The target is the regulatory protein RecX from Gammaproteobacteria.

Target sequence: SADPKRWIRVTAPVLATCQALQQEGLSPELIERIFDEAQIDWFEHAFDTHQRRFANHPITDNKDKARQLRFLQYRGFNAEECFSAIERHQAQYKE

Starting nanobody, numbered sequentially along the chain: DVQLQASGGGSVQAGGSLRLSCVASQNIVGIYVLGWYRQVPGSQRERVALIVGNYIEYAGSVEGRFTISRDNAKNSIYLQMNNLKPEDSAVYYCRASGEGDYWGQGTQVTVSS

In silico complex, binder last:
Amino acid sequence: SADPKRWIRVTAPVLATCQALQQEGLSPELIERIFDEAQIDWFEHAFDTHQRRFANHPITDNKDKARQLRFLQYRGFNAEECFSAIERHQAQYKE
Amino acid sequence: DVQLQASGGGSVQAGGSLRLSCVASQNIVGIYVLGWYRQVPGSQRERVALIVGNYIEYAGSVEGRFTISRDNAKNSIYLQMNNLKPEDSAVYYCRASGEGDYWGQGTQVTVSS
Repeated sequence: SADPKRWIRVTAPVLATCQALQQEGLSPELIERIFDEAQIDWFEHAFDTHQRRFANHPITDNKDKARQLRFLQYRGFNAEECFSAIERHQAQYKE
Repeated sequence: DVQLQASGGGSVQAGGSLRLSCVASQNIVGIYVLGWYRQVPGSQRERVALIVGNYIEYAGSVEGRFTISRDNAKNSIYLQMNNLKPEDSAVYYCRASGEGDYWGQGTQVTVSS
């Protein structure tokens, strides 16, 4: 069968980069190929996204945790990616 | 909030080489569109090279002579410029764009005959 177009998984940072590439004159087809070939590690991407906002914000209670998880969910990451990022964040604050 | 610091410019005779560096104050690894641009007085900036993910693109006038690269651990991108020509003389700017659009301050490259 003709393979359907591959789906580029869209998070807020990916969308911003797609827009920047369009402004540089790259076609939508080339942009899709660029992201497909980049083989994005979505777990690492979620952690990087989290750290840009919350690196200096340790989780001290369940309200903190929920807030930081919602931020990641709102930016398009799935549950496993969100929890992985939070667990890595919490591991950084061992005493 | 990302600051880019470009360096490595200078004066060189035609046929020579220079390596430009651009260091970011924060992590620009991942999916930012990274690039080098150049400008001579009185003209618009022109894109010289672009890298995003594994994709690299060069302006036709520099292809085969210039190489863009990055070092994610050092939050840095580079432009290796070989076989330099007088028409390559310009102020060179690094750029990172995506969530935010950030420009370096520029570094002068002067190629004499």

All structures and effects on binding described here come from computation, and none was measured.

## Round 1: V29N

The CDR1 mutation V29N was predicted to be neutral, and the starting design remained the running best. Neither valine nor asparagine made a lasting contact with the target, which probably explains why trading a hydrophobic side chain for a polar one mattered so little.

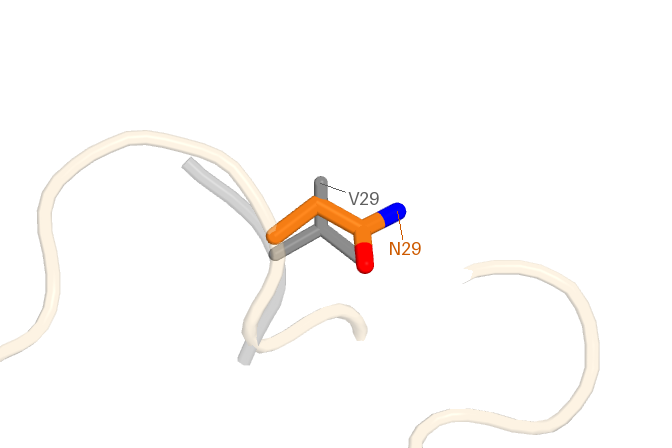
The V29N site, with the old side chain in gray and the new in orange; target residues, blue in close-ups, are too distant to appear. Only one of the repeated predictions is pictured each time, with dashes for its possible hydrogen bonds; the text counts only contacts that most of the models share.

## Round 2: I31L

I31L, also in CDR1, was predicted to be tolerated, with no gain, and was not kept. Ile31 lay against the target's Pro13, Val14 and His45, whereas leucine met Phe35 and Ile40. Both hydrogen-bonded through their backbone to target Thr17, so one set of packing partners seems to have substituted for another.

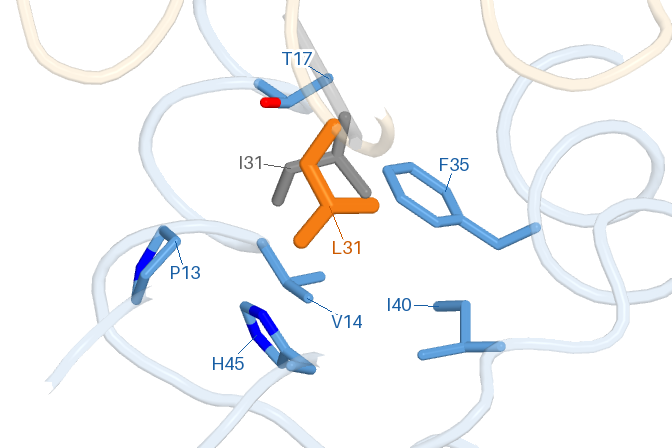
I31L among target residues Pro13, Val14, Thr17, Phe35, Ile40 and His45.

## Round 3: L50H and Y55L

Together, the CDR2 mutations L50H and Y55L were predicted to be highly damaging and were dropped. Leu50 had rested against target Glu24, and Tyr55 had covered the target's hydrophobic Leu30 and Ile34. The variant could not be placed reliably on RecX, so its contacts were unknown, and neither mutation could be blamed individually.

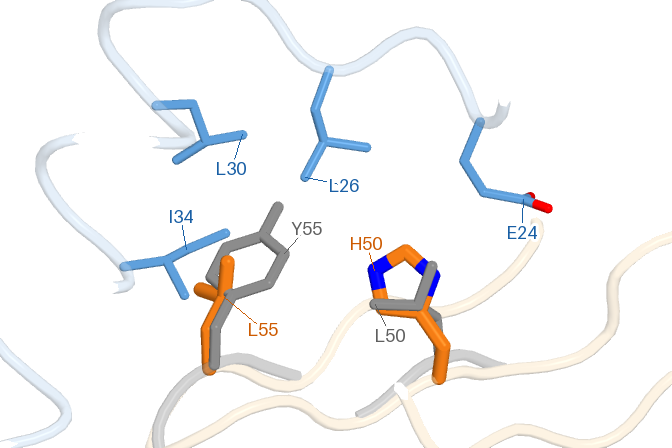
L50H and Y55L with target Glu24, Leu26, Leu30 and Ile34.

## Round 4: V33N and Y55L

The calculation strongly disfavored V33N combined with Y55L, and the starting design stayed. No dependable binding geometry emerged. Val33 in CDR1 had touched target Leu21, a hydrophobic partner that may suit a polar amide poorly, while Y55L removed the ring beside target Leu30 and Ile34. Neither mutation was tested alone, leaving its share unresolved.

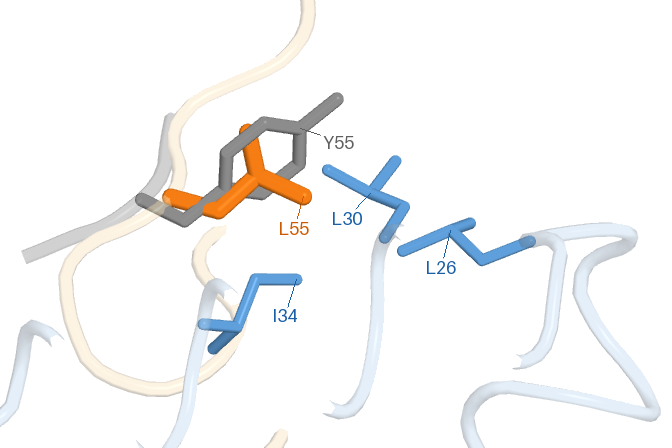
Y55L, with the variant superimposed on the earlier design's pose, beside target Leu26, Leu30 and Ile34.

## Round 5: L50E

On its own, L50E was predicted to destabilize the complex severely and was discarded. The model gave no trustworthy placement for this variant. Since Leu50 had sat against target Glu24, a plausible inference is that the new carboxylate repelled that acid and disturbed its salt bridges with the binder's Arg47 and Arg95.

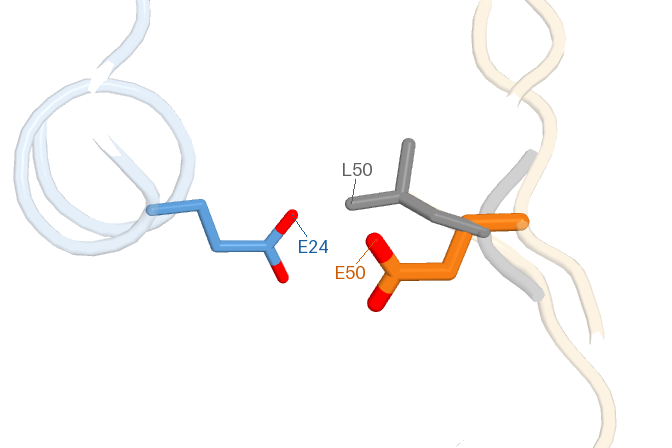
L50E and target Glu24.

## Round 6: G53Y

G53Y in CDR2 was predicted to stabilize the complex and became the running best. Glycine had only grazed target Ala38, whereas tyrosine settled against Phe35, Ala38 and Ile40. The ring probably helped by covering a hydrophobic patch that glycine had left open. Elsewhere, binder Glu99 gained contact with target Ala12.

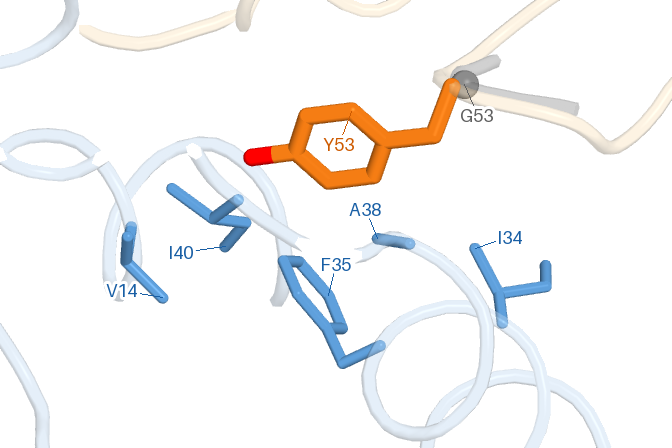
G53Y with target Val14, Ile34, Phe35, Ala38 and Ile40.

## Round 7: Y55W

Added to the Tyr53 design, Y55W was predicted to be neutral and was not adopted. Tyrosine here contacted the target's Leu26, Leu30 and Ile34, and tryptophan retained Leu30 and Ile34. This surface apparently accepted another aromatic side chain without rewarding the extra bulk.

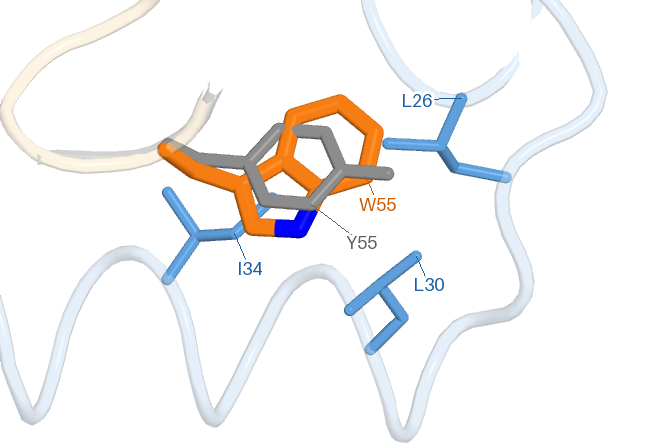
Y55W beside target Leu26, Leu30 and Ile34.

## Round 8: I31L and V52M

The pairing of I31L with V52M was predicted to be deleterious, leaving the running best unchanged. Leu31 kept target Pro13, exchanged His45 for Asp48 and lost the backbone hydrogen bond to Thr17. In CDR2, Met52 kept target Leu21 but left Ile34 for Thr17 and Phe35. Binder Asn54 also lost its hydrogen bond to the backbone of target Glu37.

I31L alone had been tolerated, which casts suspicion on the longer methionine, although that earlier test lacked Tyr53.

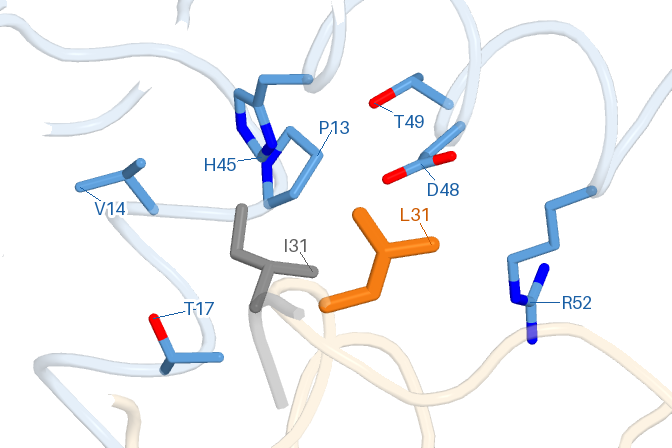
I31L with nearby target residues, including Pro13, Thr17, His45 and Asp48.

## Round 9: Y53K

The calculation neither favored nor disfavored Y53K, so tyrosine stayed. Lysine kept contact with target Ala38 but not Phe35 or Ile40. Binder Asn54 lost its bond to the target's Glu37 backbone, while binder Leu50 gained contact with target Leu21. Lysine's long aliphatic stem may have partly replaced the ring, but the contacts did not fully explain the even result.

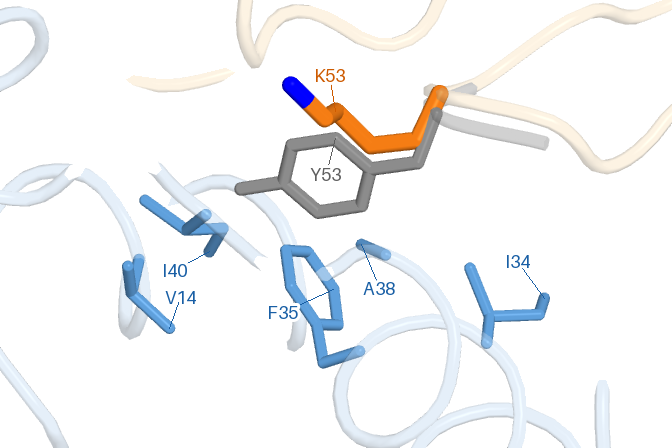
Y53K with target Val14, Ile34, Phe35, Ala38 and Ile40.

## Round 10: V29N and G98N

V29N and the CDR3 mutation G98N were jointly predicted to be advantageous, and both joined Tyr53 in the running best. Gly98 had only skimmed the target's Ala16, Thr17 and Ala20. Asn98 lay against target Pro13 and hydrogen-bonded to its backbone and to Thr17. Asn29 brushed target Arg52, where valine had made no lasting contact. Binder Val33 gained target Ala20, and binder Glu99 lost Ala12 and Pro13.

The new hydrogen bonds are the likelier source of the gain, since V29N alone had been neutral in the starting design, but G98N was never isolated.

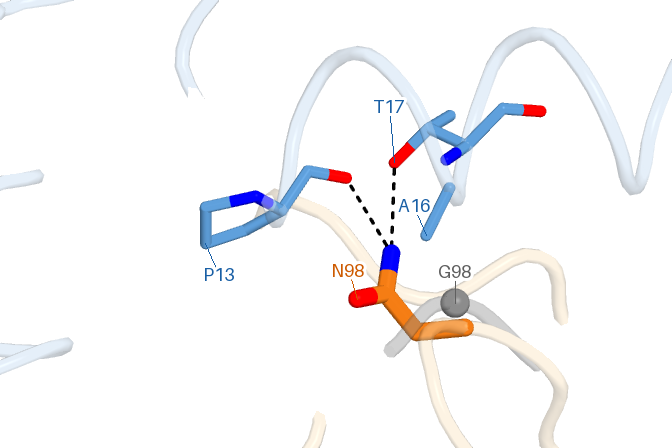
G98N beside target Pro13, Ala16 and Thr17.

## Round 11: V33I

V33I was predicted to be strongly deleterious and was rejected. Isoleucine kept valine's contacts with target Ala20 and Leu21 and added Thr17. Binder Ile31, however, lost its backbone hydrogen bond to Thr17 and shifted its packing from target Arg52 to Thr17, Ile40 and His45. Binder Leu50 also parted from target Glu24. The site was probably already full, so that even one extra methylene displaced its neighbors.

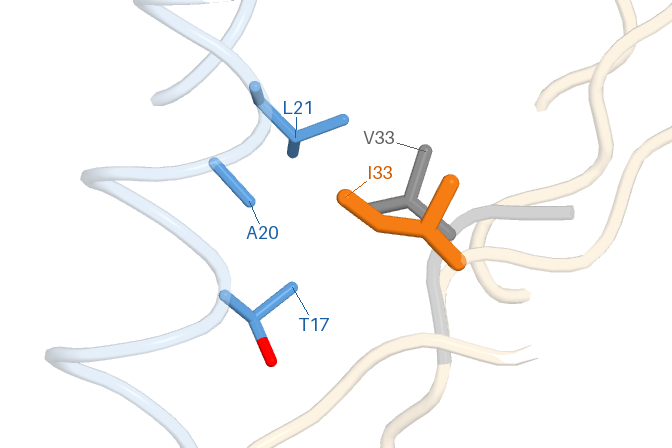
V33I with target Thr17, Ala20 and Leu21.

## Round 12: Y32W

In CDR1, Y32W was predicted to be tolerated without benefit, and Tyr32 was retained. Tryptophan leaned on target Arg52, which tyrosine had scarcely reached. Binder Ile31 traded Arg52 for target Val14, Val33 reached target Thr17, and Asn98 gained a hydrogen bond to Arg52. Why these added contacts brought no advantage was unclear.

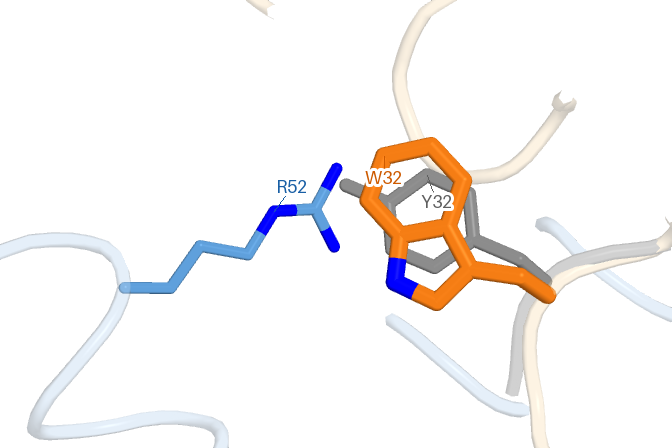
Y32W and target Arg52.

## Round 13: I31K and Y55T

Combining I31K with Y55T was predicted to destabilize the complex greatly, and neither was kept. Lys31 preserved the contact with target Pro13 and the backbone bond to Thr17, but put a positive charge near Arg52, which isoleucine had touched. Thr55 held target Ile34 but lost Leu30. Binder Glu99 lost its salt bridge to target Arg75, while Tyr53 gained target Thr17. Charge repulsion and reduced hydrophobic cover could both have contributed.

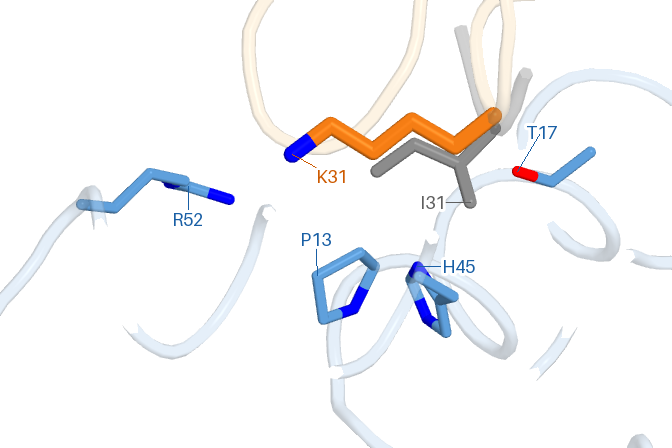
I31K among target Pro13, Thr17, His45 and Arg52.

## Round 14: I31V

I31V was predicted to be beneficial and entered the running best. Valine kept the contact with target Pro13 and the backbone bond to Thr17 while giving up Arg52. Binder Asn27 gained a hydrogen bond to target Asp48, and Glu99 lost contact with target Ala16. The smaller side chain may have let CDR1 settle more comfortably against the target.

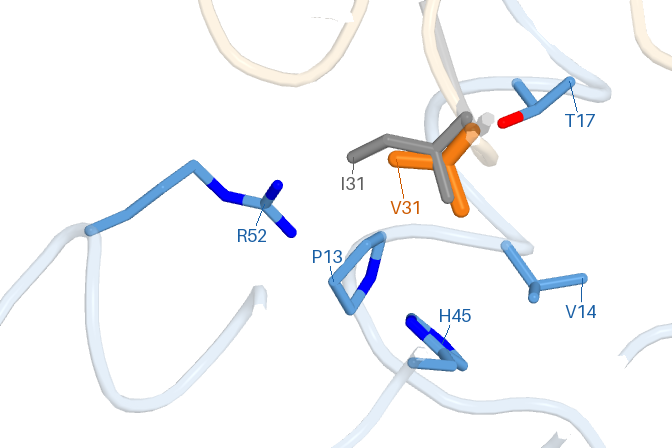
I31V with target Pro13, Val14, Thr17, His45 and Arg52.

## Round 15: E99Y

The CDR3 mutation E99Y was heavily disfavored by the calculation and was dropped. Tyrosine lay against target Pro13 and Ala16 but forfeited glutamate's salt bridge to Arg75. Pro13 also lost its contact with binder Val31 and its backbone hydrogen bond with Asn98. A new bond from binder Tyr32 to target Arg52 and contact between Asn98 and target Ala16 did not compensate, suggesting that charge pairing mattered more here than added surface.

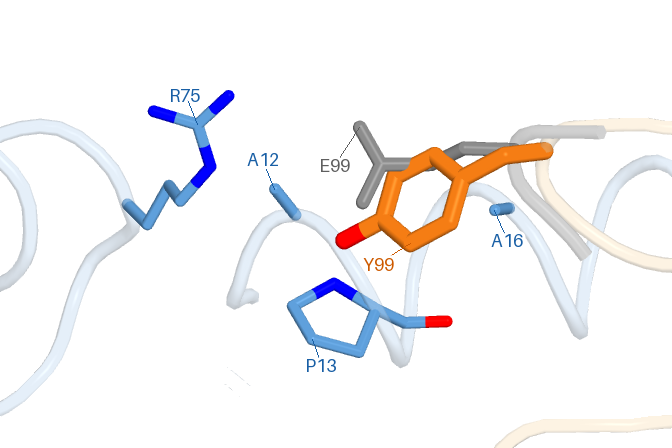
E99Y with target Ala12, Pro13, Ala16 and Arg75.

## Round 16: Y53A

Y53A was predicted to be very damaging, so Tyr53 remained. Alanine reached target Ala38 but not Phe35 or Ile40. Binder Asn98 lost its hydrogen bonds to target Pro13 and Thr17, and Val33 lost target Ala20, although Val31 and Glu99 picked up contacts. Lysine had also touched only Ala38 yet was tolerated in an earlier design, so side-chain size may matter more than the ring itself.

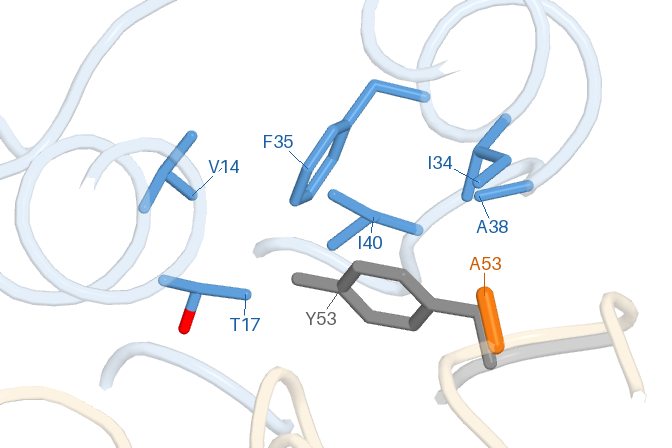
Y53A with nearby target residues, including Phe35, Ala38 and Ile40.

## Round 17: V31I and Y32F

The calculation disfavored V31I together with Y32F, and the running best stood. Isoleucine made the same contacts as valine with target Pro13 and Thr17. Tyr32 had rested on target Arg52 in this design, whereas phenylalanine hardly reached it. Binder Arg47 lost packing against target Glu24, and Glu99 regained target Ala16. Reversing the beneficial I31V could account for the decline, so the role of the tyrosine hydroxyl remained uncertain.

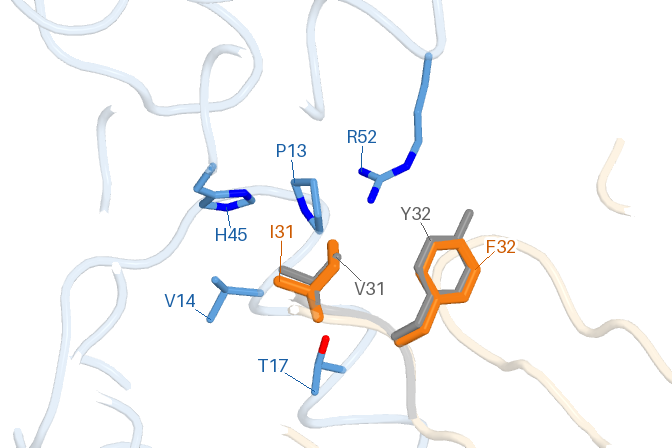
V31I and Y32F with target Pro13, Val14, Thr17, His45 and Arg52.

## Round 18: V31S and Y55I

V31S with Y55I was predicted to be severely deleterious and was not carried forward. Serine kept valine's contacts with target Pro13 and Thr17 and added a hydrogen bond to Arg52. Ile55 retained target Ile34 but exchanged Leu30 for Glu37. Binder Val33 and Tyr37 gained packing against target Thr17 and Glu24, respectively. Uncovering Leu30 may have been costly, but the two mutations could not be separated.

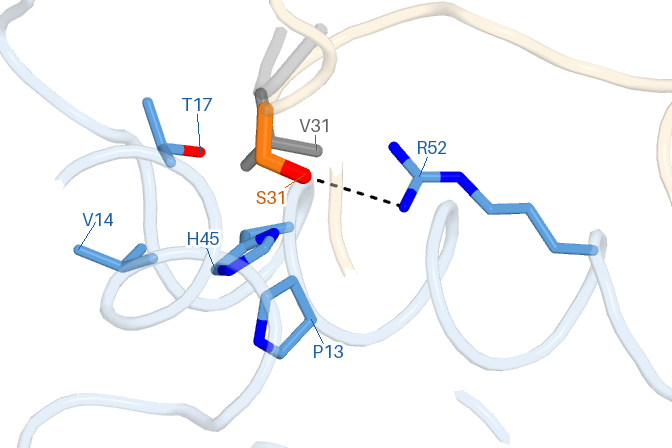
V31S with target Pro13, Val14, Thr17, His45 and Arg52.

## The final design and what RecX wants

The best design overall came from round 14. It carried V29N, I31V, G53Y and G98N, and the calculation favored it far above the start.

Final sequence: DVQLQASGGGSVQAGGSLRLSCVASQNINGVYVLGWYRQVPGSQRERVALIVYNYIEYAGSVEGRFTISRDNAKNSIYLQMNNLKPEDSAVYYCRASNEGDYWGQGTQVTVSS

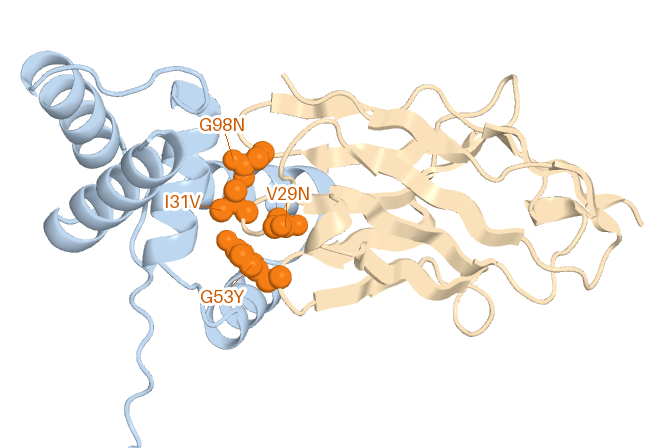
The whole final complex, with the target in pale blue, the binder in pale orange and side chains that differ from the start as orange spheres.

The predictions favored hydrophobic cover from CDR2. Binder position 53 needed a substantial side chain: tyrosine spanned target Phe35, Ala38 and Ile40, lysine was tolerated, and glycine and alanine fared worse. At position 55, tyrosine or tryptophan suited target Leu30 and Ile34. Every variant with a nonaromatic residue there was strongly disfavored, though each carried a second mutation.

Along the target helix from Pro13 to Leu21, the predictions favored compact side chains and hydrogen bonds. Binder Val31, Val33 and Val52 supplied the packing, while Asn98 and the backbone of Val31 bonded to target Thr17. Extra bulk was damaging at position 33 and suspect at 52, as was a positive charge at 31, near target Arg52.

Finally, the predictions favored complementary charges. Target Glu24 was held by the binder's framework Tyr37 and Arg47 and by CDR3 Arg95, with Leu50 alongside, and target Arg75 paired with binder Glu99. On this computed evidence, a binder should keep an acid at position 99 and avoid one at position 50.